Substitutions in a minibinder against glucose 1-dehydrogenase 2

Target, glucose 1-dehydrogenase 2: MKNLKNKVALITGSARGLGKAIAERYAALGADIVINYSKDKASADEVLSNVLAMGVKAIAIKADVSKVADLEYLFEEAKKAFGKIDIVVANAGIEMVEVPVTEFTEEQFDKVFSINTKGTYFTLQQAAKHVENNGRIIYIASSTTSFPVPGMAVYGGSKTTPRYLVDILSKEIGHKGITVNSIIPFAVDHSGIFAEANSYPELRKQLLDSCPMQRLAEVEDVANVAEFFASDLSSFVNGQHLLVNGGATN

Starting binder: MPAVTFEELKEIKKELEKRRGGKAIVSYLKLKNKNKDLPLLTLTFKDKKGREITYMFLLKDKK

All structures here are computed, and every effect on binding is a prediction that no experiment has tested.

The first candidate combines R20K and K63N. In the starting binder, which is the incumbent, helical R20 forms a salt bridge with target E77, while terminal K63 makes no steady contact. Should the binder carry both substitutions, its affinity is predicted to fall. K20 keeps the bridge and N63 stays free, but binder E52 loses its salt bridge to target K62. That loss may matter, though it cannot be assigned to either substitution.

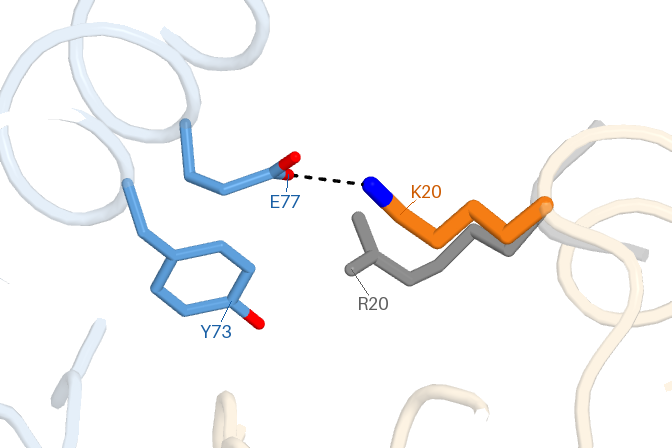
R20K near target Y73 and E77, with the old side chain gray, the new one orange and target residues blue. In every panel, a dashed line is a polar contact in that particular model; a bond that most other predictions lack is treated as absent in the text.

R51L changes the binder's third strand, where R51 bridges to target D70, hydrogen-bonds to the A69 backbone and lies against Y73. Next to the incumbent, this variant is predicted to bind far worse. L51 touches target E77 and keeps none of the old contacts. Leucine offers neither charge nor a side-chain hydrogen-bond donor, which probably explains the cost.

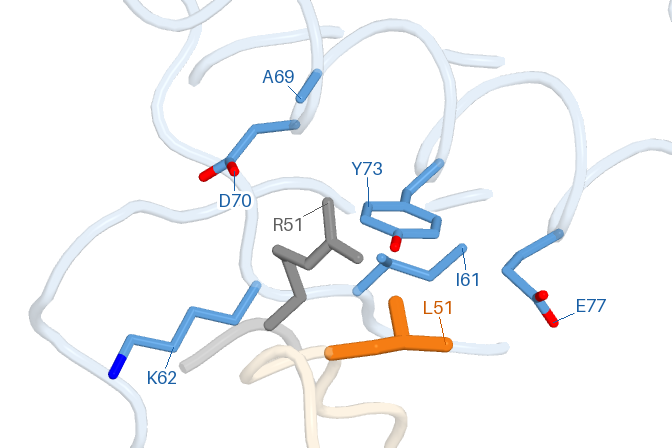
R51L with target I61, K62, A69, D70, Y73 and E77.

S27E alters a first-strand serine that has no steady target contact. With it in place, the target is expected to be engaged about as well as by the incumbent, which stays. E27 also makes no contact. Binder R51 loses its links to target A69 and D70, while binder N35 gains hydrogen bonds to target S49 and N50, so the changes may offset each other.

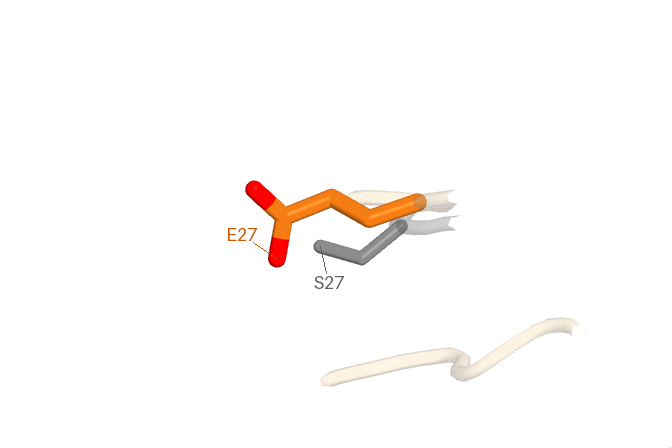
S27E, with no target residue near enough to draw.

The next candidate pairs M1I with Y55F. Binder M1 rests on target L52 and shares a backbone hydrogen bond with it, and Y55, in the third strand, lies against target I59. The pair is predicted to be strongly affinity-reducing. Both new side chains keep those partners, but the backbone bond disappears, and binder L29 and R51 lose contacts. These losses could contribute, and neither substitution can be singled out.

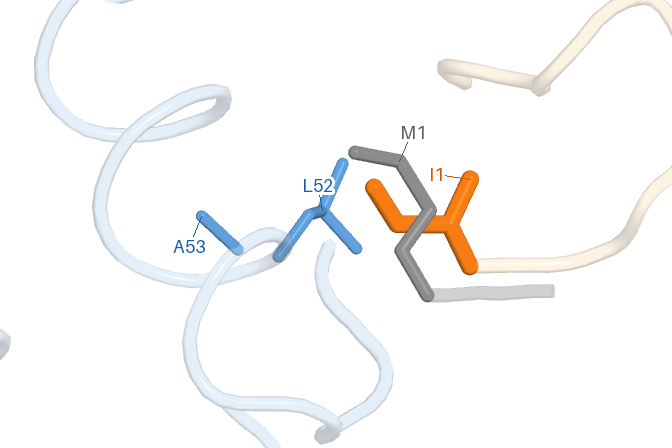
M1I beside target L52 and A53.

R20P replaces the helical arginine that pairs with target E77. For this variant, the modelled interface binds worse. P20 makes no steady contact, and binder R19 takes over the bridge, though close to the like charge of target K80. Binder R51 also loses its bond to the target's A69 backbone. Proline lacks the amide hydrogen that a helix uses, so it may disturb the binder's shape as well as removing a charge.

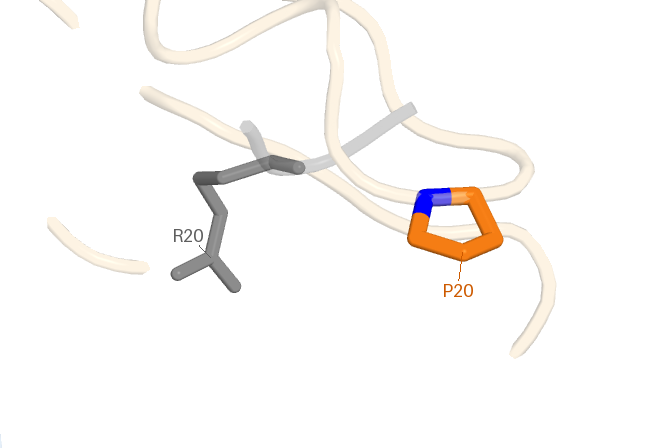
R20P, with the old binder overlaid on the new pose and no target residue near enough to draw.

M1W puts a large aromatic ring at the binder's N-terminus, where methionine holds target L52 by both packing and a backbone bond. Should the binder carry it, computed affinity drops. W1 moves to target K57, I59 and F82, giving up L52, and binder R51 loses its bridge to target D70. The ring seems to find a new resting place at the expense of existing interactions.

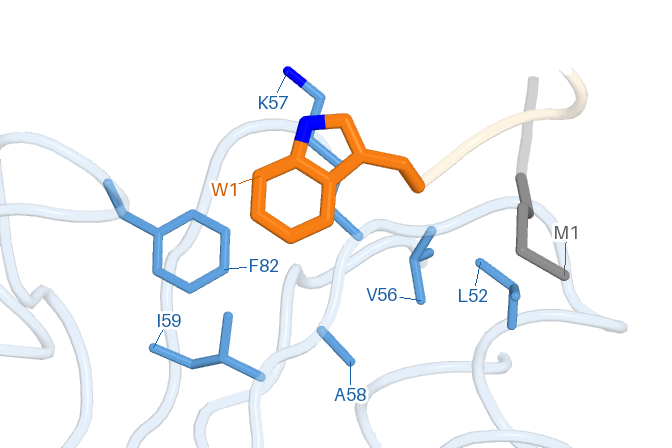
M1W, with the old binder overlaid on the new pose, among target L52, V56, K57, A58, I59 and F82.

R51D reverses the charge of the binder residue that contacts target A69, D70 and Y73. Compared with the incumbent, it is predicted to bind far worse. The binder cannot be placed reliably, so new contacts are unknown. Repulsion from target D70 is plausible, and together with R51L this suggests that the site favors a long, positive side chain.

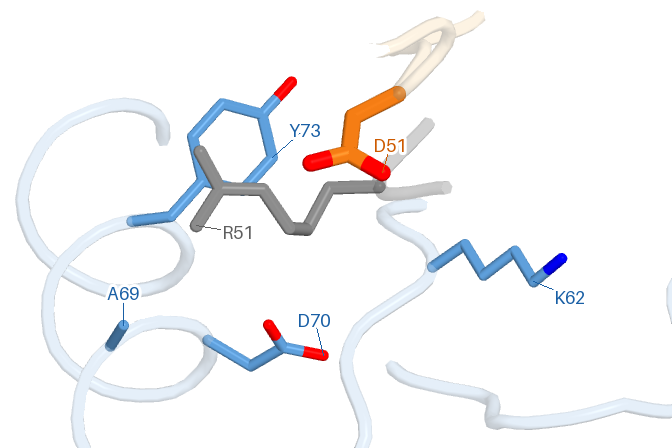
R51D with target K62, A69, D70 and Y73.

I53H changes a third-strand isoleucine that nestles against target I59 and I61. With histidine there, predicted engagement is much poorer than the incumbent's. Again the model settles on no trustworthy arrangement. A polar ring probably fits this aliphatic patch badly, and the branched isoleucine is also better suited to a strand.

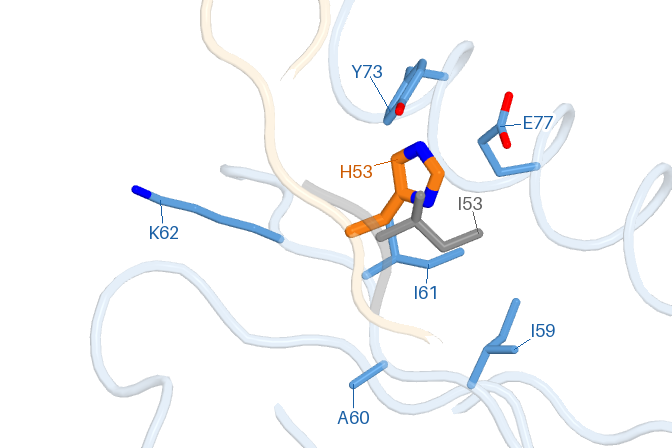
I53H with target I59, A60, I61, K62, Y73 and E77.

Another candidate joins R20P to L31A. Binder R20 bridges to target E77, and first-strand L31 only grazes target D45, E46 and S49. The prediction for the pair is reduced affinity. Neither new residue holds a steady contact, and the shifts elsewhere match those of R20P alone, including binder R19 taking up the bridge. The proline could account for the result, leaving the effect of L31A unclear.

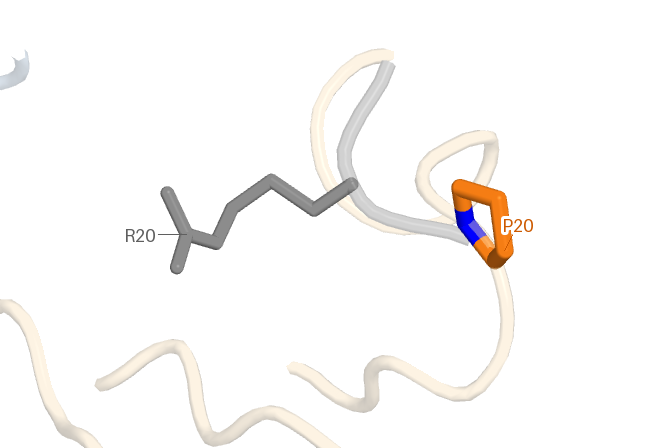
R20P in the double variant, with the old binder overlaid on the new pose and no target residue near enough to draw.

N33P and L58I come together. Binder N33, in a loop, just brushes target A53, and L58, in the third strand, has no steady contact. For this candidate, the interface is predicted to bind better, and it becomes the incumbent with both substitutions carried forward. P33 sits against target S49 and A53, I58 reaches target L52, and binder L38 meets A53, although binder M1 stops packing against L52. Broader nonpolar coverage of this target helix is a likely reason, and proline may also steady the loop. The share due to each substitution is unknown.

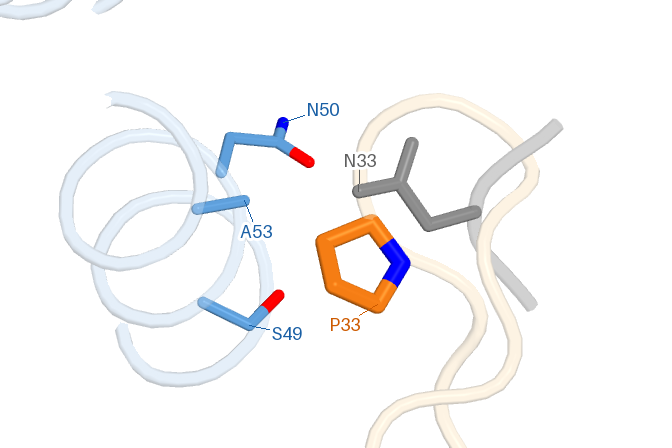
N33P beside target S49, N50 and A53.

L31Q is tried with E52L. Binder L31 lightly touches target D45, E46 and S49. Third-strand E52 hydrogen-bonds to target Y37 and holds target K62 through a salt bridge, packing and a backbone bond. Next to the new incumbent, the variant's predicted binding is far weaker. Q31 merely skims S49. The new leucine touches target K41 and K62 and keeps the backbone bond, but loses the bridge and the Y37 bond. Those polar losses are a plausible cause, though L31Q may contribute.

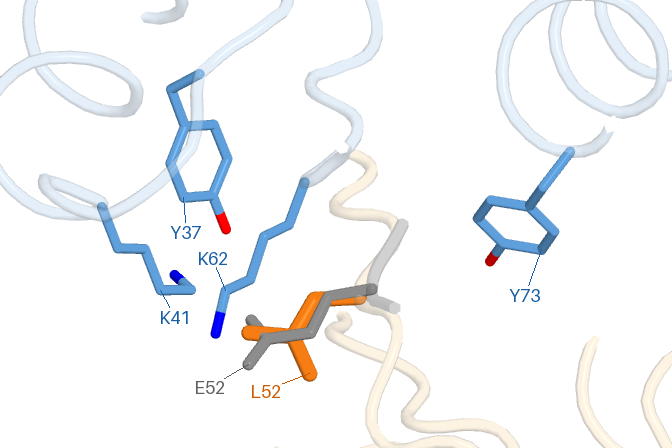
E52L with target Y37, K41, K62 and Y73.

E52R, on its own, swaps the binder's acidic partner of target Y37 and K62 for a basic one. With it in place, the target is expected to be held far less well than by the incumbent. R52 retains the backbone bond and packing with K62, but neither side-chain polar interaction. A positive charge near target K41 and K62 is probably unfavorable too.

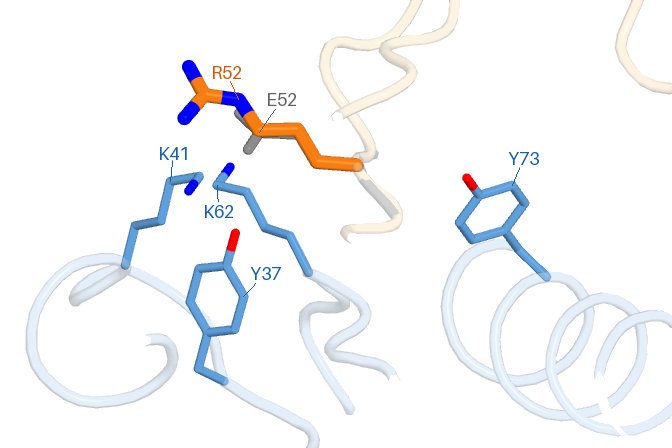
E52R with target Y37, K41, K62 and Y73.

E52N offers the same target partners, Y37 and K62, a shorter, neutral amide. It is predicted to be affinity-reducing. N52 keeps the Y37 hydrogen bond and the backbone bond and packing with K62, but cannot form the salt bridge. The penalty is smaller than for E52R, which suggests that the Y37 bond or the absence of repulsion helps, while the negative charge adds something further.

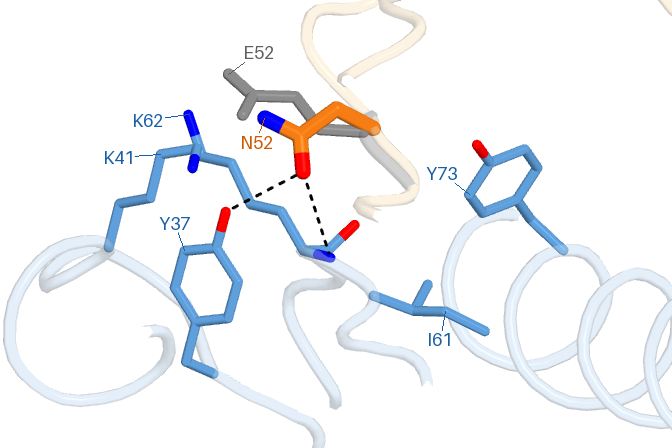
E52N with target Y37, K41, I61, K62 and Y73.

L40F enlarges a second-strand leucine that makes only glancing contact with target S49 and L52. The modelled interface binds better, and this candidate becomes the incumbent, adding F40 to P33 and I58. F40 settles against target S49, as does binder L31, and binder M1 returns to target L52. Meanwhile binder L38 and I58 lose their contacts with target A53 and L52. The larger ring probably fills space over the helix that leucine leaves open.

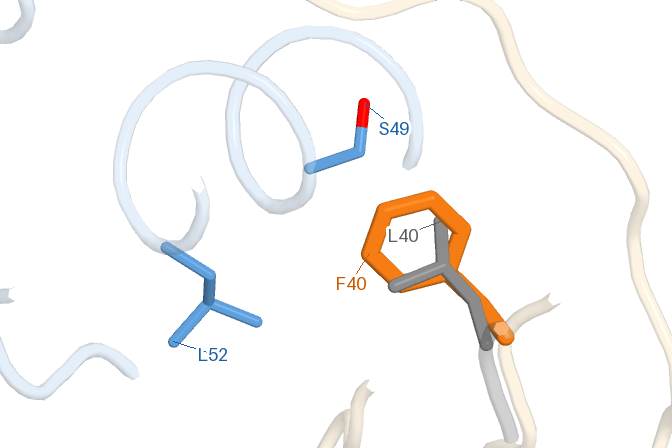
L40F beside target S49 and L52.

P2I is combined with L31N. Binder P2, in the N-terminal loop, has no steady contact, while L31 now rests on target S49. Should the binder carry both, its affinity is predicted to fall sharply. I2 reaches target K57, but N31 makes no steady contact, and binder M1, L29 and P33 lose their packing against target L52, D45 and A53 respectively. Thinner coverage of the helix may be responsible, though the two substitutions cannot be separated.

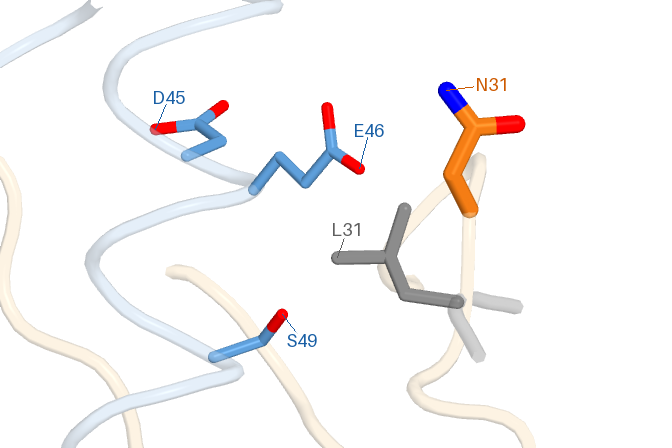
L31N near target D45, E46 and S49.

The best design overall carries N33P, L40F and L58I. It is predicted to bind better than the starting binder, and its interface is modelled with confidence.

Final binder: MPAVTFEELKEIKKELEKRRGGKAIVSYLKLKPKNKDLPFLTLTFKDKKGREITYMFILKDKK

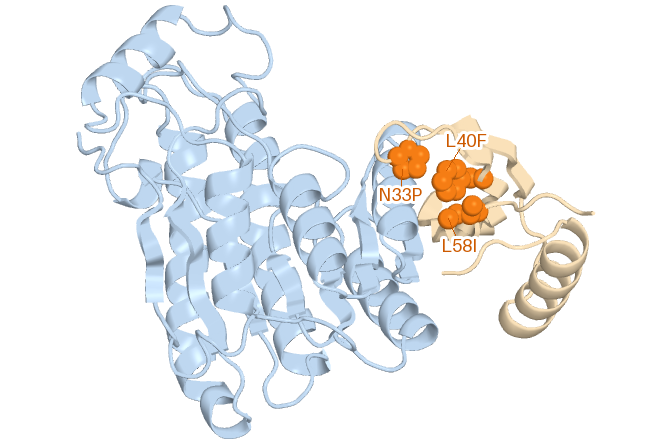
The final complex, with the target pale blue, the binder pale orange and the side chains that differ from the start as orange spheres.

The predictions favor a binder whose third strand pairs with the target's strand, through backbone bonds from binder positions 52 and 54 to target K62 and A60. Along that strand, they favor arginine at 51 for target A69, D70 and Y73, glutamate at 52 for target Y37 and K62, and an aliphatic side chain at 53 for target I59 and I61. Binder Y55 also covers target I59, and binder R20 supplies a positive partner for target E77.

On the target helix from D45 to A53, the predictions favor nonpolar coverage, supplied by binder M1, L29, L31, P33, F40 and M56. F40 is the only gain isolated by a single substitution, since P33 arrives together with I58. The predictions argue against removing or reversing the charges at binder 51 and 52, and against histidine at 53, proline at 20 and tryptophan at 1. Polar residues at binder 31 also look unpromising, although they appear only alongside other substitutions.